# Shaping a nanobody against a tetratricopeptide repeat protein

A phenylalanine projects from a helix of Tetratricopeptide TPR_4, a protein from the Bacteroidota/Chlorobiota group, amid polar and charged neighbours. This protein is our target, and the binder is a 118-residue nanobody. Every structure and binding outcome here comes from computation rather than experiment.

Target sequence: MDRLEQLLQFYREDPDDAFTRFALAQEYWKRGEVAQALHFFEELVRDHPDYVGTYYHLARLYRELGRTEDAVRTYRQGIEVARRVGDVKSLAELQDALMALELGEA

Starting nanobody: EVQLVESGGGLVQPGGSLTLSCAASGFTLSDYLTAWYRQAPGKKRELVAGVLSKGRTLYMDSVKGRFTISRDNAKNSVYLQMNSLRAEDTAVYYCAAIPANPDLPDYWGQGTLVTVSS

Numbering runs sequentially along each chain, with no antibody scheme. That phenylalanine, target Phe10, initially meets binder Leu33 of the CDR1 loop, Leu52 and Leu58 of CDR2, and Ile98 of CDR3. CDR2 also faces target Glu13, Asp14 and Asp17, while CDR3 reaches target Arg3, Phe19 and Lys30. Each trial modifies the incumbent, the best design so far.

## Trial 1

With L33I installed, the nanobody is predicted to be a superior binder, and it becomes the incumbent. Binder Ile33 rests against target Phe10 and Phe19, just as leucine does. Branching nearer the backbone may fit these rings better, but the contacts alone do not explain the gain.

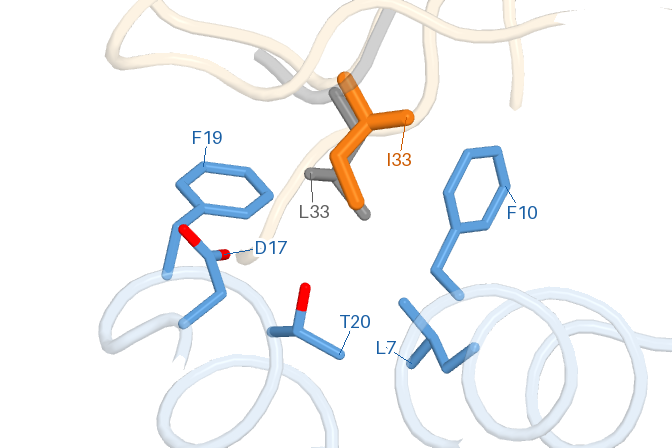
L33I beside target Phe10 and Phe19, with the old side chain gray, the new one orange and target residues blue. The close-ups each come from a single predicted structure, whose polar contacts are dashed; the discussion ignores those that don't recur across predictions.

## Trial 2

Under D31R+S53L, predicted affinity goes down sharply, and no reliable binding arrangement emerges. In the incumbent, binder Ser53 lies against target Phe19, which binder Asp31 only grazes. Two larger side chains may crowd that ring, though neither change is tested alone.

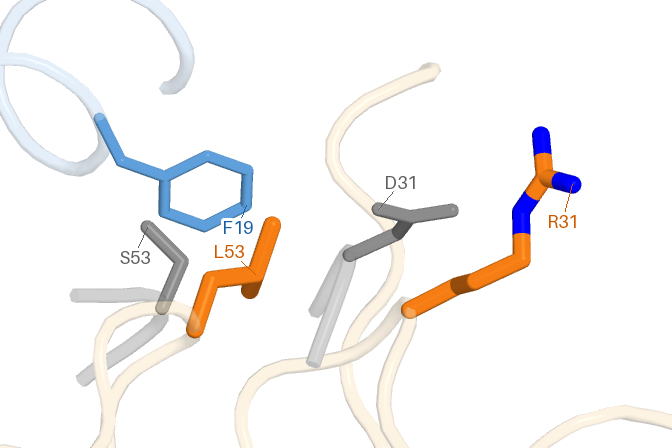
D31R+S53L near target Phe19.

## Trial 3

Following I33M+D103E, computed affinity decreases greatly relative to the incumbent, and the binder cannot be placed with confidence. Flexible methionine may fit target Phe10 and Phe19 less snugly than isoleucine. Alternatively, lengthening binder Asp103 may misalign its salt bridge to target Lys30, even with the charge preserved.

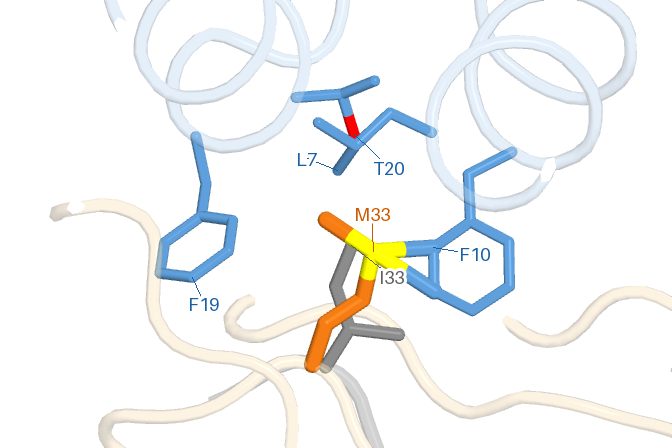
I33M among target Leu7, Phe10, Phe19 and Thr20.

## Trial 4

Variant P102A+P105Y+D106E is predicted to be strongly affinity-lowering, with no dependable pose. In the incumbent, binder Pro102 sits against target Gln26 and Lys30. Binder Asp106 forms a salt bridge with target Arg3 and a hydrogen bond with target Gln6, while binder Pro105 only brushes that arginine. Proline restricts the backbone, so removing two may loosen CDR3, although the longer acid could also contribute.

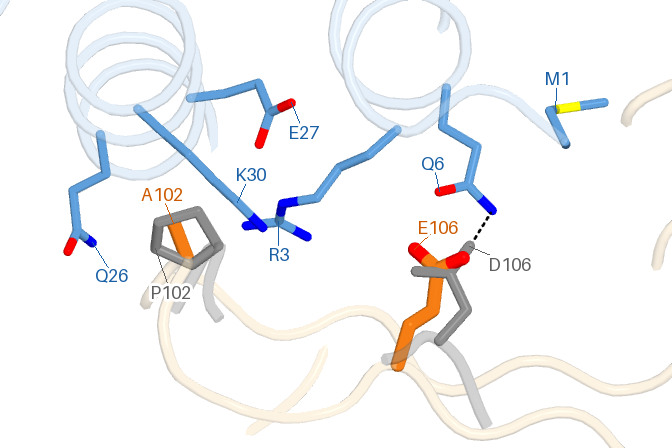
P102A+D106E with target Arg3, Gln6, Gln26 and Lys30.

## Trial 5

Should Y32F+P105Y+D106N be adopted, the target is expected to be held more weakly. Binder Asn106 keeps the hydrogen bond to target Gln6 but, being neutral, loses the salt bridge to target Arg3. That arginine also loses backbone hydrogen bonds from binder Asn101 and Leu104, while gaining one from binder Ala100. Binder positions 32 and 105 make little contact before or after, so the missing charge is a plausible cause.

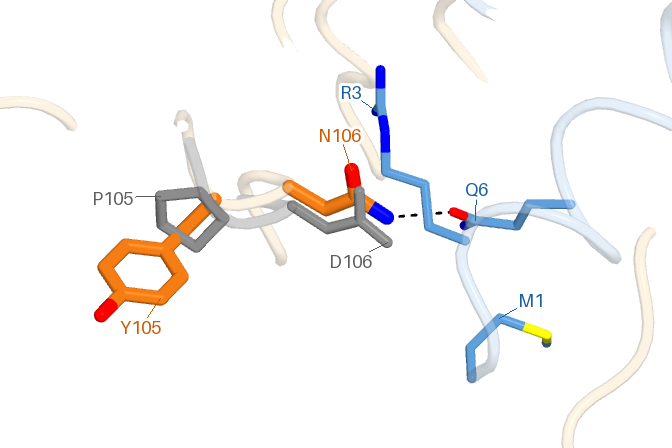
P105Y+D106N near target Met1, Arg3 and Gln6.

## Trial 6

The model says A100S+P102R+L104E greatly weakens the interface. Binder Ala100 originally nestles against target Phe19, Phe22 and Ala23, a nonpolar patch suited to its methyl group. The variant docks differently: its Ser100 hydrogen-bonds to target Asp87, and its Arg102 and Glu104 pair with target Glu93 and Lys30. New salt bridges need not make up for abandoning the original fit.

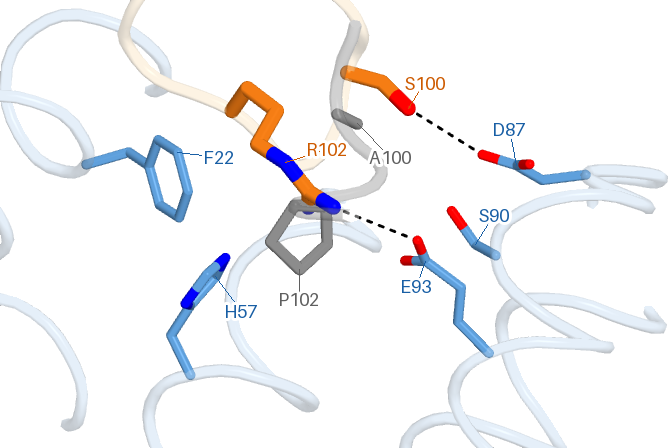
A100S+P102R near target Asp87 and Glu93, with the old binder laid onto the new pose.

## Trial 7

With L52K+A100N+D106A installed, the nanobody is predicted to be a far inferior binder, without a convincing placement. The changes replace a leucine touching target Phe10, Asp14 and Asp17, put a larger polar group at binder position 100, and remove the acid paired with target Arg3. Any of these could hurt.

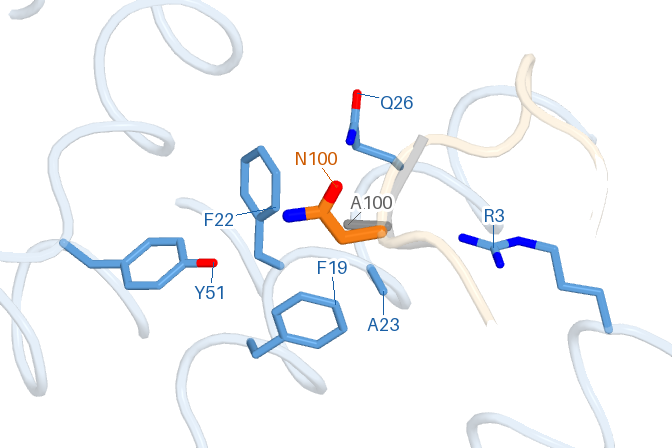
A100N beside target Phe19, Phe22, Ala23 and Gln26.

## Trial 8

Under G50Y+L52N, predicted affinity goes up, and both changes join the incumbent. Binder Gly50 scarcely reaches target Phe10, whereas tyrosine lies against target Phe10 and Glu13 and hydrogen-bonds to the former's backbone. Binder Asn52 gives up leucine's contact with that ring but hydrogen-bonds to target Asp14. Binder Leu58 likewise trades target Phe10 for Asp14. Tyrosine may fill a gap while asparagine suits the acidic edge, but their contributions are not separated.

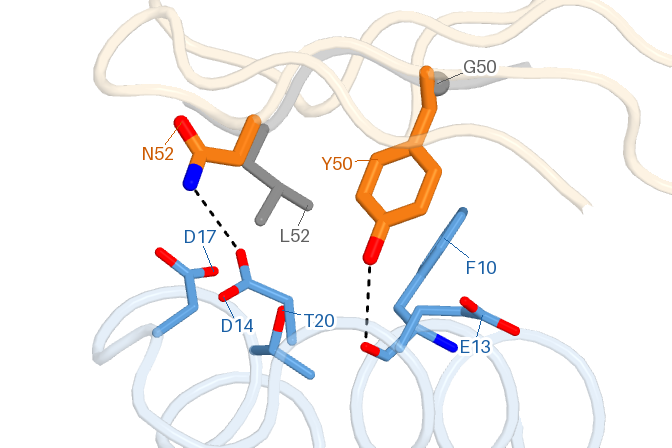
G50Y+L52N with target Phe10, Glu13, Asp14 and Asp17.

## Trial 9

Following L58N+A100I+P102G, modelled affinity decreases steeply from the incumbent's, and the pose shifts. Binder position 58 moves from target Glu13 and Asp14 to target Phe10, binder Ile100 meets target Tyr51, and binder Gly102 lacks proline's contacts with target Gln26 and Lys30. Extra bulk and backbone freedom may together unseat CDR3.

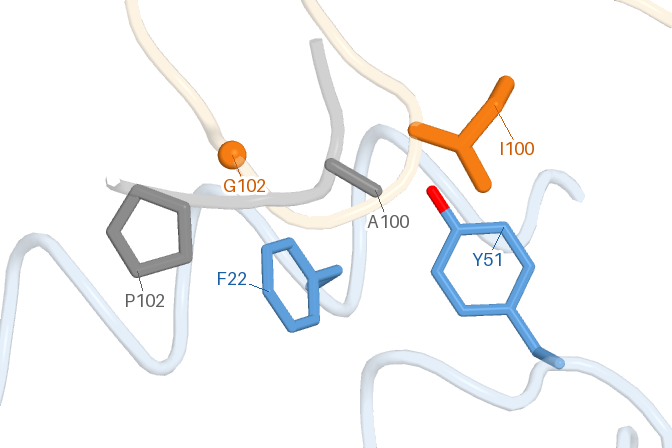
A100I+P102G near target Phe22 and Tyr51, with the old binder laid onto the new pose.

## Trial 10

Variant P99A is computed to be strongly affinity-lowering. Binder Ala99 retains the backbone hydrogen bond to target Arg3, while neighbouring Ile98 loses contact with target Gln6. So small a difference hardly explains the drop; the proline may matter mainly for holding the loop's shape.

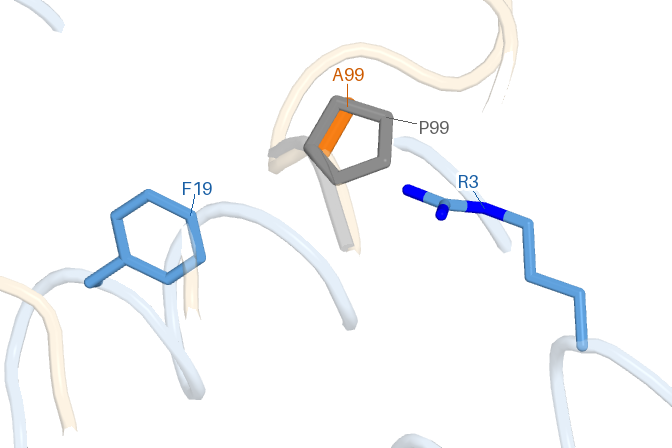
P99A near target Arg3 and Phe19.

## Trial 11

Should L58H+I98H+D106N be adopted, the predicted hold on the target is weaker. Binder His58 gains a hydrogen bond to target Asp14 but leaves target Glu13, and binder His98 keeps target Phe10 but loses target Gln6. Binder Asn106 offers target Arg3 a hydrogen bond in place of a salt bridge. The losses apparently outweigh the new bond.

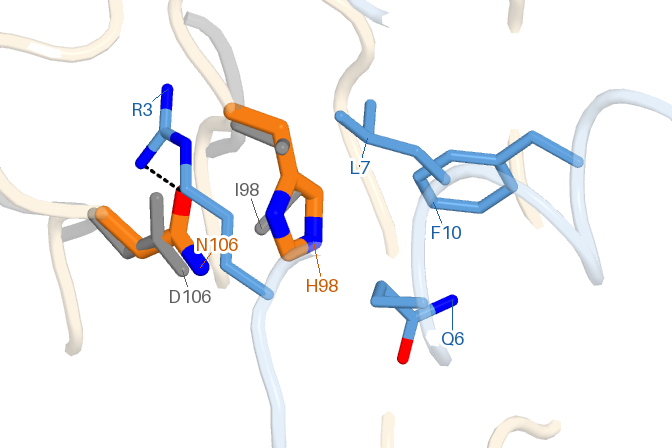
I98H+D106N with target Arg3, Gln6 and Phe10.

## Trial 12

The model says S53V+P102D severely weakens the interface, leaving the pose uncertain. Valine removes a binder hydroxyl beside target Phe19. Aspartate might seem a good partner for target Lys30, but it sacrifices the proline ring and may be repelled by target Glu27.

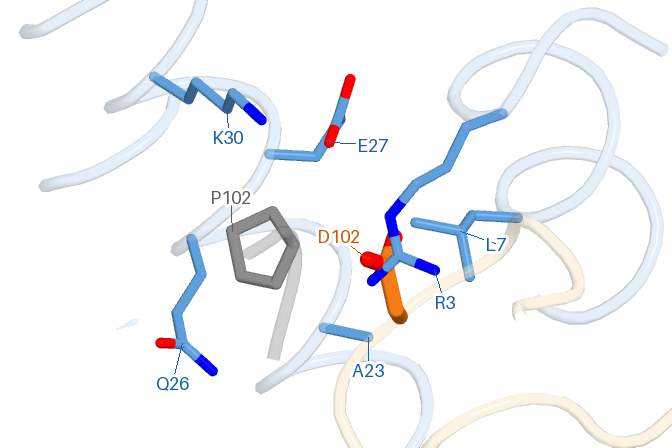
P102D near target Gln26, Glu27 and Lys30, with the variant laid onto the earlier design's pose.

## Trial 13

With P102H installed, the nanobody is expected to be a much poorer binder, and no trustworthy pose appears. This single change isolates binder Pro102, which rests on target Gln26 and Lys30 and hydrogen-bonds to that lysine through its backbone. A need for its compact, rigid ring would also fit the alanine, arginine, glycine and aspartate variants.

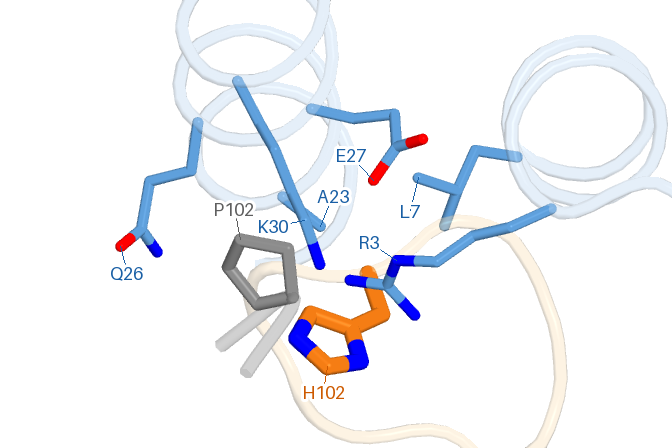
P102H near target Gln26 and Lys30, with the variant laid onto the earlier design's pose.

## Trial 14

Under D106T, computed affinity goes down sharply. Binder Thr106 only skims target Arg3 and Gln6, and the salt bridge disappears. Farther away, binder Ala100 loses its contact with target Ala23 and its backbone hydrogen bond to target Gln26. The aspartate thus seems to help position the whole loop. The asparagine variants may suffer less because they retain a hydrogen bond here.

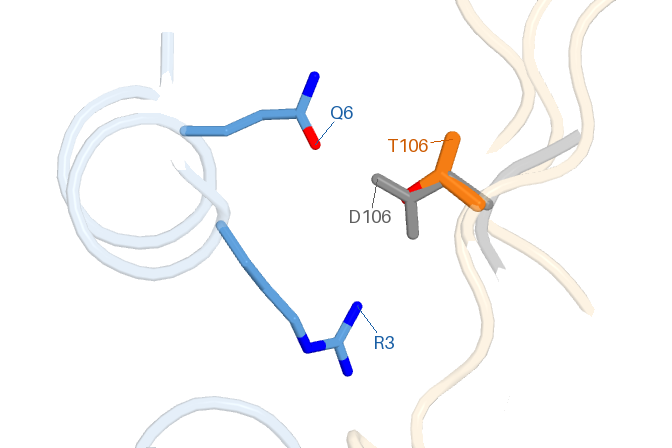
D106T beside target Arg3 and Gln6.

## Trial 15

Following D31S+S53T+R56K, predicted affinity increases over the incumbent's, and all three changes carry forward. Binder Ser31 still grazes target Phe19, binder Thr53 still leans on it, and binder Lys56 preserves the salt bridge to target Asp14. Threonine's extra methyl may improve the fit, but the unchanged contacts leave the gain unexplained.

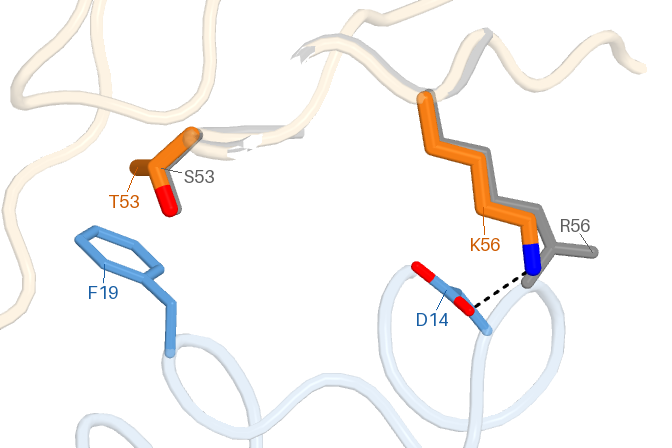
S53T+R56K with target Asp14 and Phe19.

## Trial 16

Variant Y50N+D103E is modelled as strongly affinity-lowering, and its placement is unresolved. Asparagine probably cannot cover target Phe10 and Glu13 as binder Tyr50 does. Glutamate again lengthens the partner of target Lys30, so the blame cannot be assigned to either change.

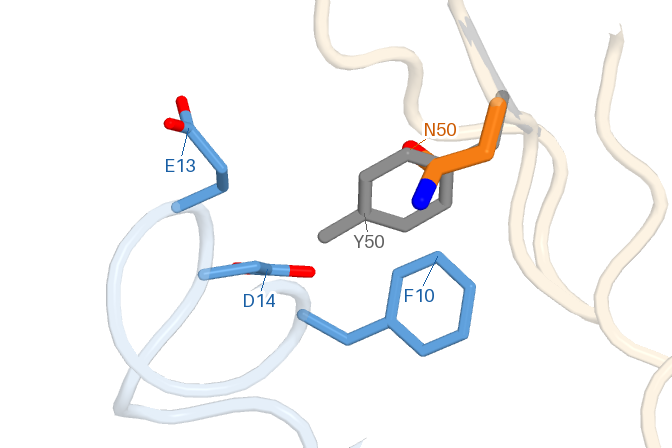
Y50N near target Phe10 and Glu13, with the variant laid onto the earlier design's pose.

## Trial 17

Should N52D+N101P be adopted, the target is predicted to be held far more weakly, with no reliable pose. Binder Asn52 hydrogen-bonds to target Asp14, so an aspartate there would bring like charges together. Binder Asn101 hardly meets target Arg3 and Gln26, but proline could distort its loop.

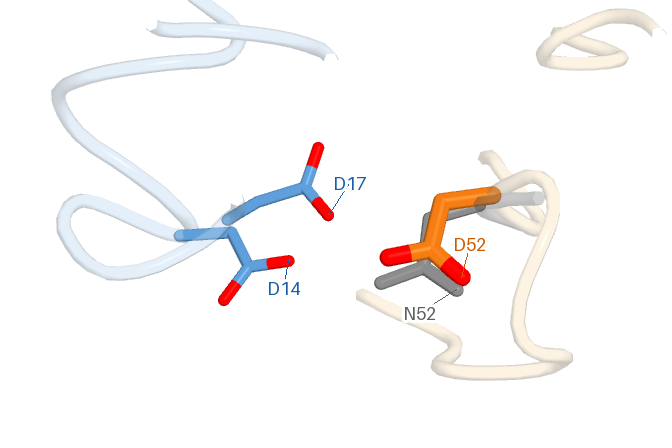
N52D near target Asp14 and Asp17, with the variant laid onto the earlier design's pose.

## What this target wants

The best design carries D31S+L33I+G50Y+L52N+S53T+R56K. It is predicted to bind far better than the starting nanobody, and its interface is modelled with confidence.

Final sequence: EVQLVESGGGLVQPGGSLTLSCAASGFTLSSYITAWYRQAPGKKRELVAYVNTKGKTLYMDSVKGRFTISRDNAKNSVYLQMNSLRAEDTAVYYCAAIPANPDLPDYWGQGTLVTVSS

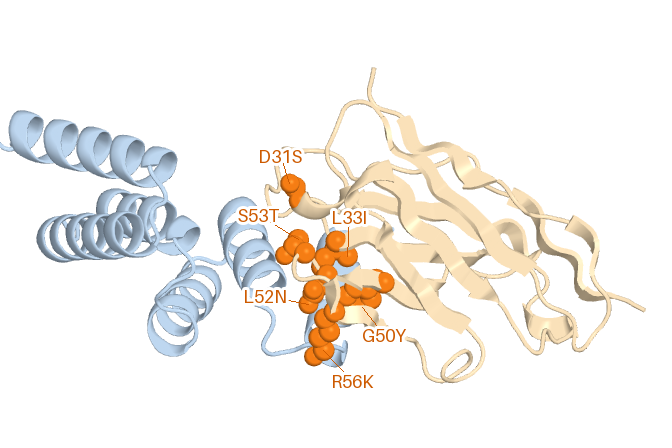
The final complex, with the target pale blue, the binder pale orange and side chains that differ from the start as orange spheres.

The predictions favor covering target Phe10 and Phe19 with closely fitting binder side chains: branched Ile33 and Ile98, aromatic Tyr50, and small Thr53 and Ala100. At target Asp14, they favor a neutral hydrogen-bond donor at binder position 52 and a positive charge at 56. Of the retained changes, only L33I shows its benefit in isolation.

In CDR3, the predictions favor keeping binder Pro99 and Pro102, probably for loop shape, along with short acids opposite the target's positive charges: binder Asp106 for target Arg3 and, less certainly, binder Asp103 for target Lys30. They argue against replacing those prolines or neutralizing Asp106. More tentatively, since these changes come in combinations, they disfavor bulky or polar side chains at binder position 100 and a negative charge at 52.